# Reshaping a nanobody against a TNase-like protein

The target, a TNase-like domain-containing protein from unclassified Candidatus Gastranaerophilales: MKTKLLLCFFSLLFISQYAFCTPLLPVDFEYVVDGDTIQVNSNKSSYRVRLYGIDCFEAKQNNRSAKQAKYFNITEDQVVCKGIKAREILKDKIGQQQKLFLKVYSVDHYGRMIAEPYITDFLFFKTNLSKYMNKSGLCSTYVWKGMKTKN

The starting binder, a nanobody: EVQLQASGGGFVQPGGSLRLSCAASGYTFSRYRIGWFRQAPGKEREFVSAIIGRGLTTTYYADSVKGRFTISRDNSKNTVYLQMNSLRAEDTATYYCAPLNPYSTSVSSYPEDYWGQGTQVTVSS

The two are predicted to dock like this:
């Protein structure tokens, strides 16, 4: 049995370990930083959220955009253009919604929450924003080889 | 506010196919969330399928239609399509297309004037 996430409940009866009920942390959305980073508010405090499990093109010139440019054999301007497009795709998906739901995995050294954010599309249907951004072709489900020196 | 217009209904034998169209003015089509719903006589309106997003889209299907129906979007024609294959008698209903409200938790919470005119689909031998 792989890692058990949070069980929905374990109280009276021996309950099947096959069903996971992962508590999602409701937060107020503030803004998108880039294709894999958003800002949220919880209990009047603002938090940076790194989208778990993806690594998107950088939306501005920095050390990572230079590494991405070299890895993909493209210009750094082309990297930034792709990163801006990834940011806009995420902004369009969230739209004007005020609520997100976080599946939190950890907090990193800089105090960012590492999480999969969920958004309600309609009724009960939710989209995992990390998986959504992976489908854009502008993000990877894990670090591209040769670029990740650490995470 | 402009209603979405459903069309393409008709009579078909079981196992047959129909393609429904949901057309809107270009202004209304800029909305990213469009769904298909249906209502049989004497029953509540129920969700059928949805398409979310303009470029990178997400699609949803009710379990009863999954694998038989396909929703798609043509942004150049401001139209959403519902391709219905392997039709069954149970698919007989008036079909509606409408914008989706992400804050609603049930189809019944949509007000009645939210729906445009529907298109009748009748599946019988």
């Amino acid at each position: 049995m792989k890692t058990k996430l949070l069980l929905c409940f374990f109280s009276l009866l021996f309950i099947s370990q096959y069903a996971f009920c992962t508590p999602l942390l409701p937060v107020d959305f503030e803004y998108v930083v880039d294709g894999d980073t958003i800002q949220v508010n919880s209990n009047k405090s603002s938090y940076r959220v790194r989208l778990y499990g993806i690594d998107c093109f950088e939306a501005k010139q920095n050390n990572r955009s230079a590494k991405q440019a070299k890895y993909f054999n493209i210009t750094e301007d082309q990297v930034v253009c792709k990163g801006i497009k990834a940011r806009e795709i995420l902004k369009d998906k969230i739209g004007q919604q005020q609520k997100l739901f976080l599946k939190v995995y950890s907090v990193d050294h800089y105090g960012r929450m590492i999480a999969e954010p969920y958004i309600t599309d309609f009724l009960f249907f939710k989209t995992n924003l990390s998986k959504y951004m992976n489908k854009s072709g502008l993000c990877s489900t894990y670090v591209w080889k040769g670029m990740k020196t650490k995470n | 506010e402009v209603q979405l217009q459903a069309s393409g209904g008709g009579f078909v034998q079981p196992g047959g196919s129909l393609r429904l169209s949901c057309a809107a003015s270009g202004y209304t089509f800029s909305r990213y969330r469009i769904g298909w719903f249906r209502q049989a006589p004497g029953k509540e309106r129920e969700f059928v399928s949805a398409i979310i997003g303009r470029g990178l889209t997400t699609t949803y299907y009710a379990d009863s239609v999954k694998g038989r129906f396909t929703i798609s979007r043509d942004n150049s024609k401001n139209t959403v399509y519902l391709q219905m294959n392997s039709l069954r008698a149970e698919d007989t209903a008036t079909y509606y297309c409408a914008p989706l409200n992400p804050y609603s938790t049930s189809v019944s919470s949509y007000p009645e004037d939210y729906w445009g005119q529907g298109t009748q689909v009748t599946v019988s031998s």

The site combines target helices carrying Ile89, Asp92, Lys93 and Tyr132, a loop around Gln97, and a strand-and-loop segment where Asp121 sits beside the hydrophobic Phe122, Leu123 and Phe125. All structures and binding effects here come from computation, not measurement.

Numbering is sequential along each chain and follows no antibody scheme. Every mutation is in the binder, and each mutant is built on and compared with the baseline, the best design so far.

## CDR2 and its neighbouring loops

The first mutant combines I52A, R54S and L56Y in CDR2. Ile52 rests on target Asp121 and Phe122, Arg54 forms a salt bridge with target Asp92, and Leu56 lies against target Tyr132, Lys135 and Ser136. Compared with the baseline, the set produces much looser predicted binding. No reliable pose emerges, though shortening two side chains plausibly costs both packing and a charge pair.

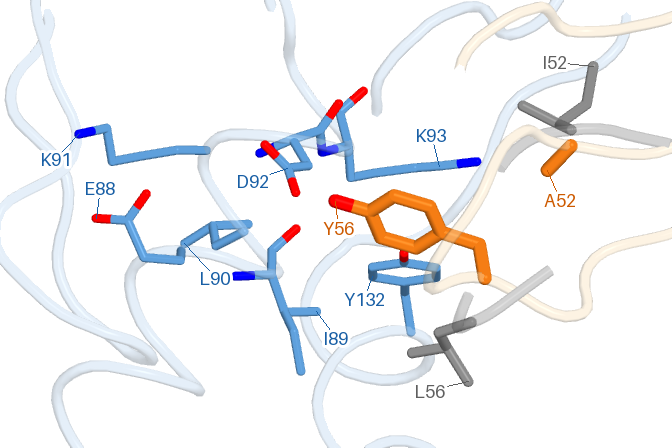
L56Y and I52A are overlaid on the baseline pose, with old side chains gray, new ones orange, and target residues, including Asp92 and Tyr132, blue. These views use one predicted model apiece and draw its polar contacts as dashes; the text goes by what most predictions agree on, which may be fewer bonds.

Next come Y32N, R33S and R54Y. In CDR1, Tyr32 has no steady contact and Arg33 hydrogen-bonds to the backbone of target Asp121, while Arg54 supplies the salt bridge. The mutant's predicted affinity is far lower than the baseline's. Its placement is uncertain, but removing both arginines beside target aspartates is a likely cost.

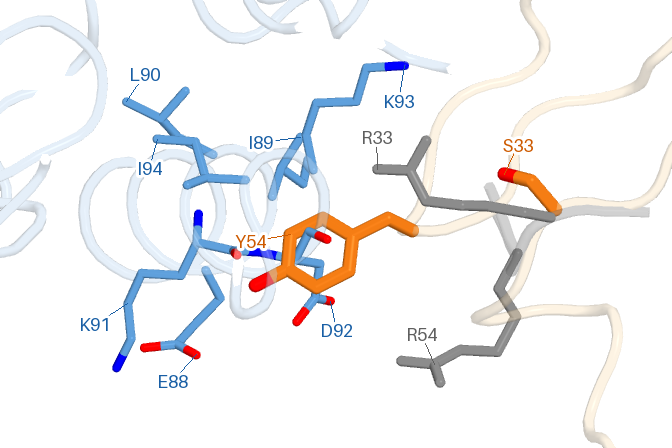
R33S and R54Y are overlaid on the baseline pose near target Asp92 and Lys93.

L56Y, L100V and T105Y alter the helix-facing Leu56 and two CDR3 residues: Leu100, against target Phe122, and Thr105, which grazes target Leu123. The computed consequence is greatly weakened binding. Without a dependable pose, the contacts cannot explain it.

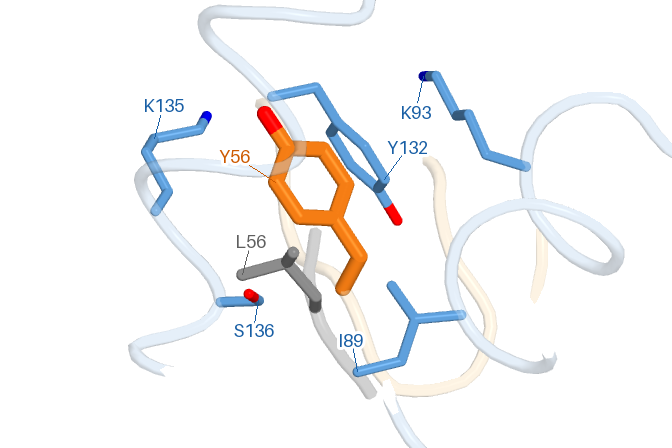
L56Y is overlaid on the baseline pose beside target Tyr132, Lys135 and Ser136.

L56I, P102G and S104Y change Leu56 along with Pro102, which rests on target Gln97, and Ser104, whose backbone bonds to that of target Leu123. Together they produce looser predicted binding. The new contacts are unresolved; glycine in place of proline may make CDR3 too flexible.

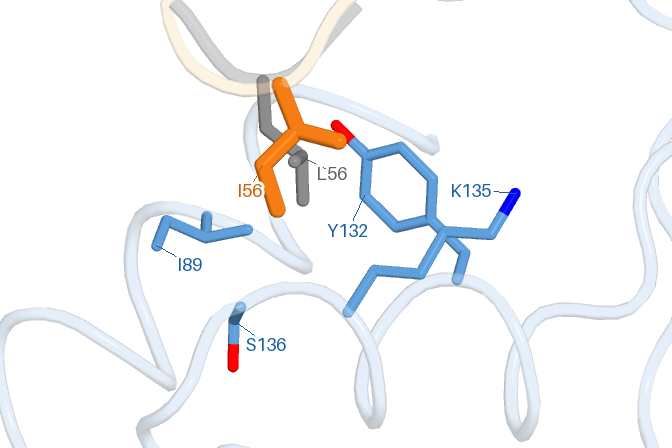
L56I is shown with target Ile89, Tyr132, Lys135 and Ser136.

F29Y, T57S and S104Y replace Phe29, which has no steady partner, Thr57, which brushes target Lys135, and the backbone-bonded Ser104. Modelled affinity is far below the baseline's. No clear pose results, and the sparse original contacts do not account for so large a loss.

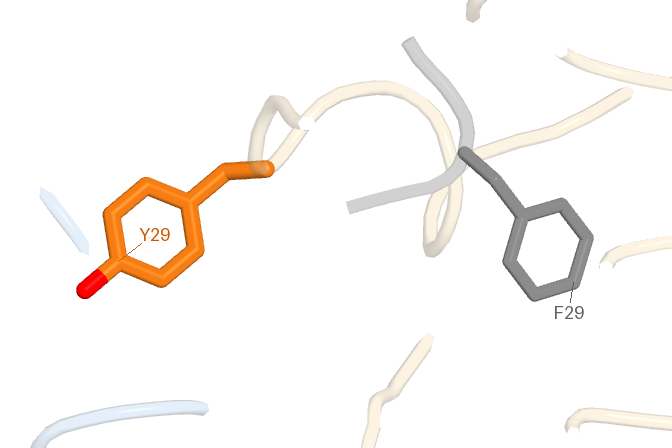
F29Y is overlaid on the baseline pose, with no target residue close enough to draw.

G55L, T57P and D113S change residues with little interface role: Gly55 in CDR2 and Asp113 in CDR3 lack steady contacts, and Thr57 only skims target Lys135. The predicted consequence is greatly strengthened binding, and all three mutations enter the baseline. Leu55 now lies against target Glu88, Ile89 and Asp92, and its backbone hydrogen-bonds to that aspartate. Pro57 and Ser113 make no lasting contact. Covering more of the helix is the likeliest gain, although proline may also stiffen CDR2, and the three effects are not separated.

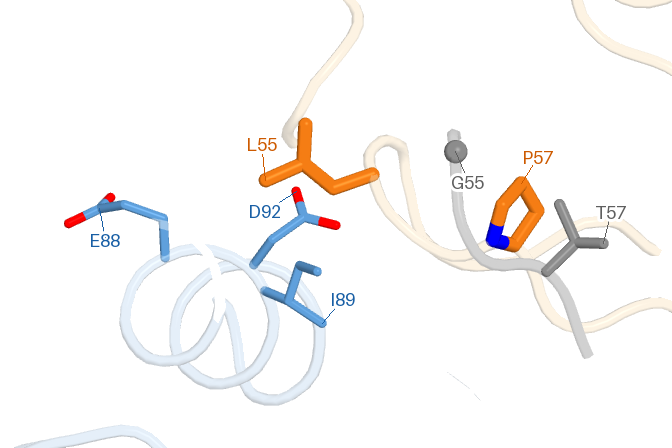
G55L and T57P are shown with target Glu88, Ile89 and Asp92.

## Around target Lys93 and Asp121

On this baseline, R33Q, R54A and T105W replace Arg33, now bonded to the backbones of target Lys93, Thr120 and Asp121; Arg54, whose backbone bonds to target Asp92; and Thr105, at the edge of target Leu123. They produce looser predicted binding. Ala54 keeps the backbone bond and Trp105 stays peripheral, but Gln33 makes only glancing contacts. Glutamine probably lacks the reach and the array of donors that let arginine hold several backbone carbonyls.

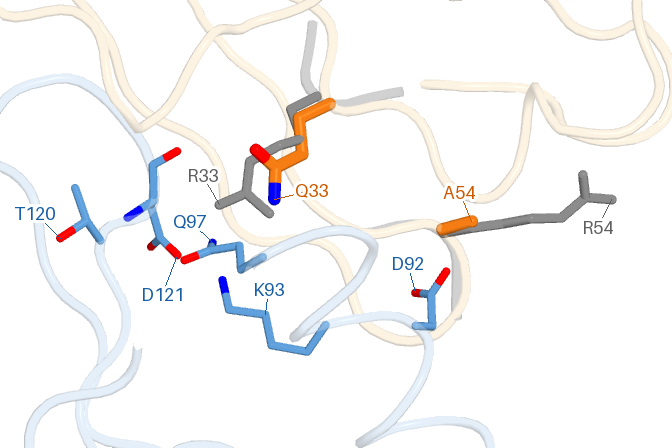
R33Q and R54A are shown with target Asp92, Lys93, Thr120 and Asp121.

S30V, I52W and R54W change Ser30, which has no steady contact, Ile52, on target Asp121 and Phe122, and Arg54, by target Asp92. The mutant's computed affinity is far lower. Val30 stays unengaged, Trp54 retains the backbone bond, and Trp52 adds packing and a hydrogen bond to target Lys93. Binder Phe47 and Tyr60 also gain contacts, but Arg33 loses its bond to target Asp121 and Leu55 its packing against target Asp92. The added bulk seems to shift the interface at the expense of more useful interactions.

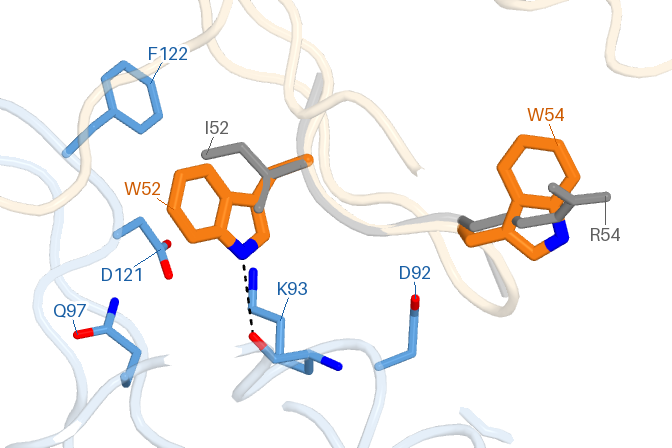
I52W and R54W are shown with target Asp92, Lys93, Asp121 and Phe122.

I52V, L55R and S104V alter Ile52 again, Leu55 on the target's Ile89 helix, and Ser104 beside target Leu123. The modelled consequence is weakened binding. Val104 preserves the backbone bond, but Val52 loses target Phe122, Arg55 keeps only target Ile89, and Arg54 loses its bond to target Asp92. Despite the nearby acids, arginine at 55 forms no salt bridge, suggesting that this spot rewards nonpolar packing.

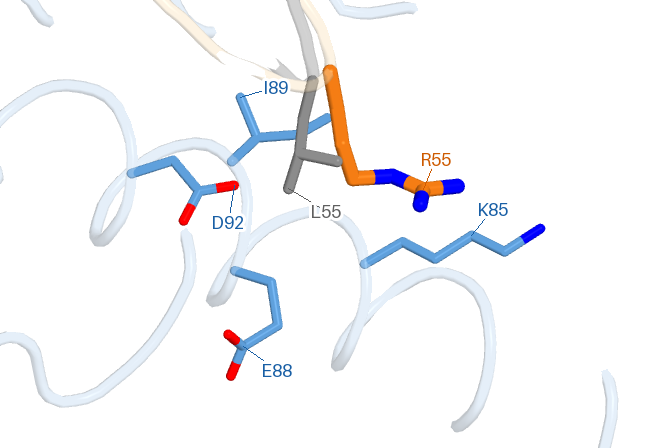
L55R is shown with target Lys85, Glu88, Ile89 and Asp92.

S30G, R33M and I52V replace the unengaged Ser30, the backbone-gripping Arg33, and Ile52, which spans target Asp121 and Phe122. They produce looser predicted binding than the baseline. Neither Gly30 nor Met33 holds a contact, and Val52 now reaches only target Phe122. Methionine cannot donate arginine's hydrogen bonds, and valine again looks too short to span both partners.

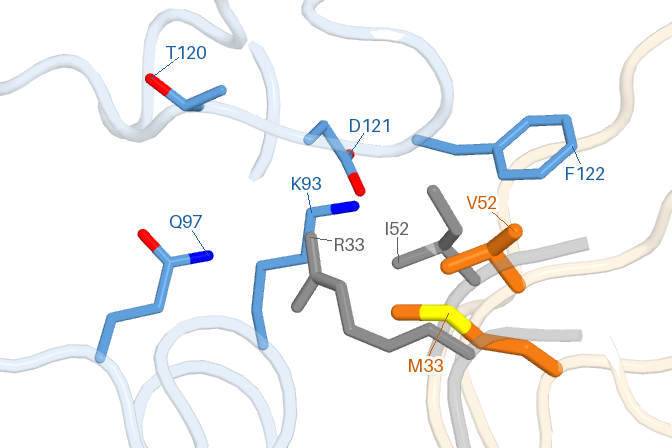
R33M and I52V are shown with target Lys93, Thr120, Asp121 and Phe122.

## The helical face and the Phe122 patch

S30T, L56Y and P102R change Ser30 again, Leu56, nestled among target Ile89, Tyr132, Lys135 and Ser136, and Pro102, on target Gln97. Predicted affinity is lower. Thr30 remains unengaged, while Tyr56 keeps leucine's contacts and adds a bond to the backbone of target Lys135. Arg102 gives up target Gln97 and bonds backbone to backbone with target Leu123, as Ser104 loses that interaction. The CDR3 rearrangement may be the cost, though a penalty from tyrosine cannot be excluded.

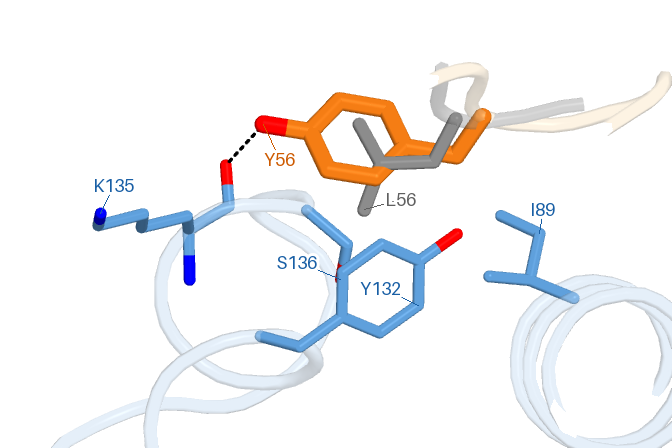
L56Y is shown with target Ile89, Tyr132, Lys135 and Ser136.

A50H, I52K and L55K replace Ala50 and Ile52, both touching target Phe122, and Leu55 on the helix. The computed consequence is greatly weakened binding. The mutant finds no convincing pose; larger polar or charged groups are probably costly to bury against these nonpolar surfaces.

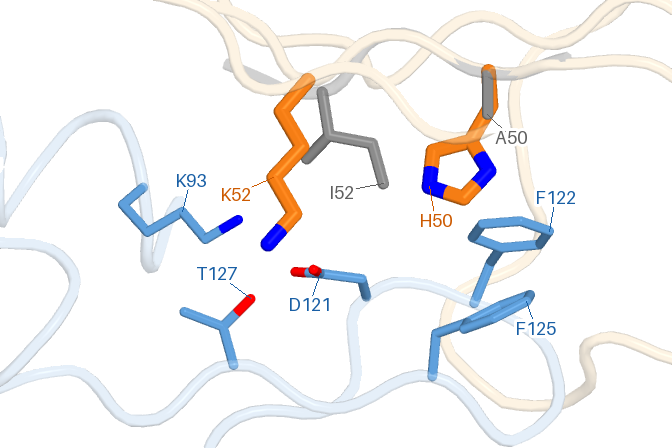
I52K and A50H are overlaid on the baseline pose near target Lys93, Asp121 and Phe122.

I52Y, L55N and Y103L change the packing residues Ile52 and Leu55, plus Tyr103, which bonds to the backbone of target Gln98. They produce much looser predicted binding. With the pose unsettled, crowding at 52, polarity at 55 and the missing hydroxyl at 103 all remain candidate causes.

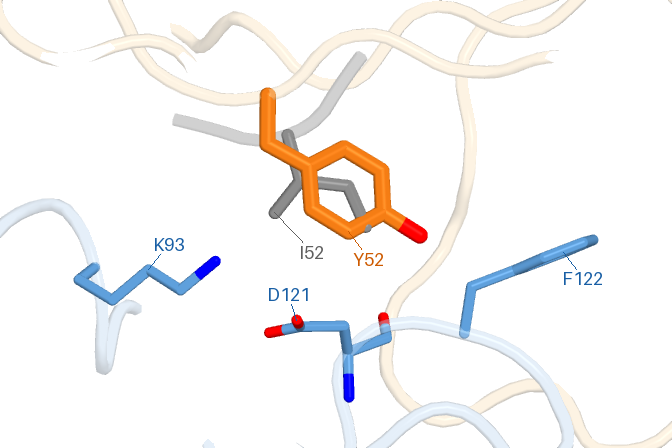
I52Y is shown with target Lys93, Asp121 and Phe122.

L55V, L100G and S104Y replace Leu55, against target Glu88, Ile89 and Asp92; Leu100, on target Phe122; and Ser104, bonded to target Leu123. The mutant's predicted affinity is higher, and it becomes the baseline. Val55 gives up target Glu88 but keeps the other helix contacts, while Gly100 and Tyr104 touch the target only lightly. Elsewhere, framework Phe37 gains target Phe122, Phe47 gains target Leu123, and Arg33 gains target Gln97, although Tyr60 leaves target Phe122. Removing the side chain at 100 may let the target's hydrophobic patch settle against the framework, which the earlier valine might not allow. No mutation is isolated, however, and S104Y also appears in two mutants predicted to bind more weakly.

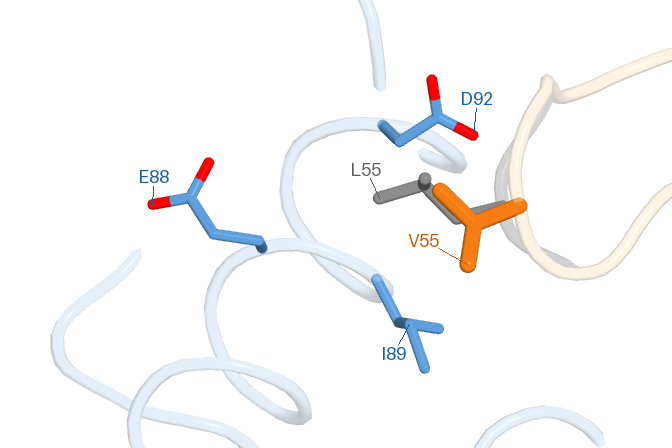
L55V is shown with target Glu88, Ile89 and Asp92.

## The rim and the CDR2 tip

I34L, P99Y and Y104Q alter marginal contacts: Ile34 and Pro99 graze target Phe122, and Tyr104 grazes target Leu123. The predicted consequence is weakened binding. The replacements stay just as marginal, while binder Tyr110 gains target Leu123 and Ile52 loses its packing against target Lys93. These small shifts do not clearly explain the result.

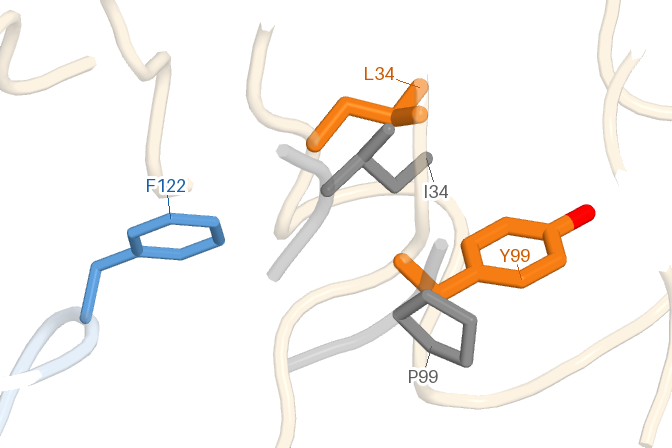
I34L and P99Y are shown with target Phe122.

R31Y, V55Q and L56D replace Arg31, which brushes target Gln96, and Val55 and Leu56, which together cover target Ile89, Asp92, Tyr132 and Ser136. They produce much looser modelled binding. Tyr31 has no stable partner and Gln55 only skims the helix. Asp56 still touches target Tyr132 and forms a salt bridge with target Lys93, but Thr58 loses its bond to that lysine and Arg54 its salt bridge with target Asp92. The new charge pair apparently cannot repay the lost packing and polar contacts.

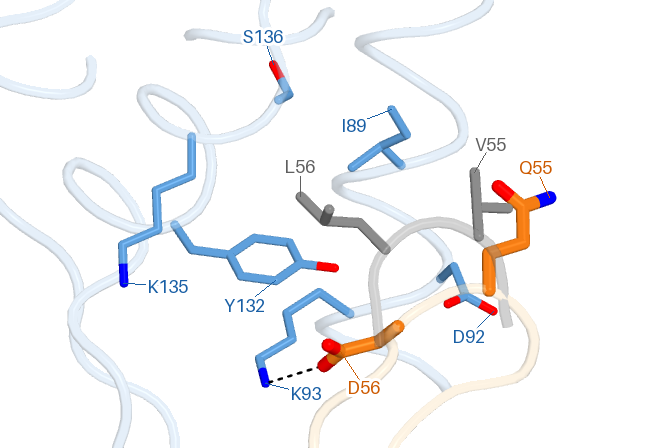
L56D and V55Q are shown with target Ile89, Asp92, Lys93 and Tyr132.

R31S, I34V and V107L change residues that lightly touch target Gln96, Phe122 and Leu123, respectively. Computed affinity is far lower than the baseline's. None of the replacements holds a contact. Binder Tyr32 gains target Asp92, but Arg33 loses its bond to target Lys93 and Ile52 its packing there. The original residues may help position the loops, since their direct contacts seem too slight to explain the drop.

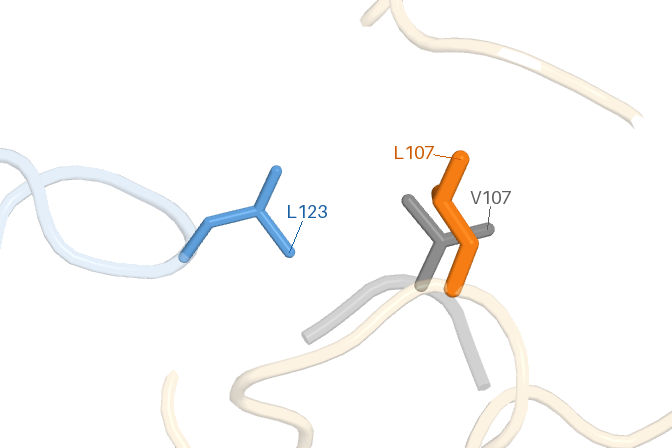
V107L is shown with target Leu123.

## The whole interface

The best design carries G55V, T57P, L100G, S104Y and D113S. It is predicted to bind far better than the start, with moderate confidence in the modelled interface.

Its sequence: EVQLQASGGGFVQPGGSLRLSCAASGYTFSRYRIGWFRQAPGKEREFVSAIIGRVLPTTYYADSVKGRFTISRDNSKNTVYLQMNSLRAEDTATYYCAPGNPYYTSVSSYPESYWGQGTQVTVSS

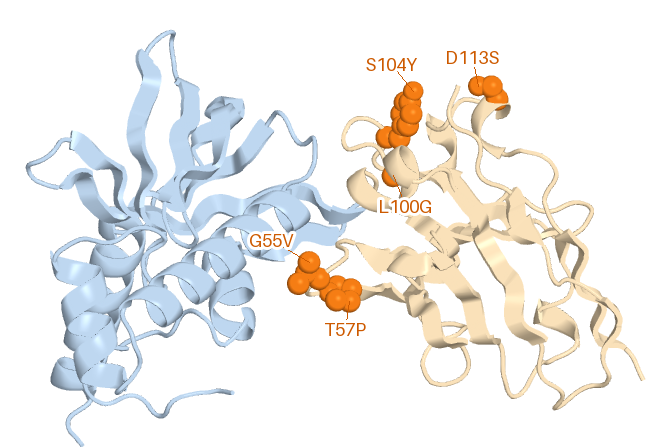
The final complex shows the target in pale blue and the binder in pale orange, with side chains that differ from the start as orange spheres.

Against the target's helices, the predictions favor aliphatic side chains at binder positions 55 and 56: valine or leucine at the first and leucine at the second. These cover target Ile89 while their backbones bond to target Asp92 and Tyr132. The target's Phe122, Leu123 and Phe125 patch suits the aromatic framework residues Phe37, Phe47 and Tyr60, with a small Ala50 and possibly the room left by Gly100.

Between these surfaces, the favored binder keeps Ile52 for fit and Arg33 for the backbones of target Lys93 and Asp121. Arg54 pairs with target Asp92, Thr58 bonds to target Lys93, and Tyr60 bonds to target Asp121 and Thr127.

Because the mutations come in groups, each preference is an inference. With that caution, the predictions argue against replacing Arg33, shrinking or enlarging Ile52, putting polar or charged side chains at 55 or 56, and assuming that lightly contacting rim residues are free to change.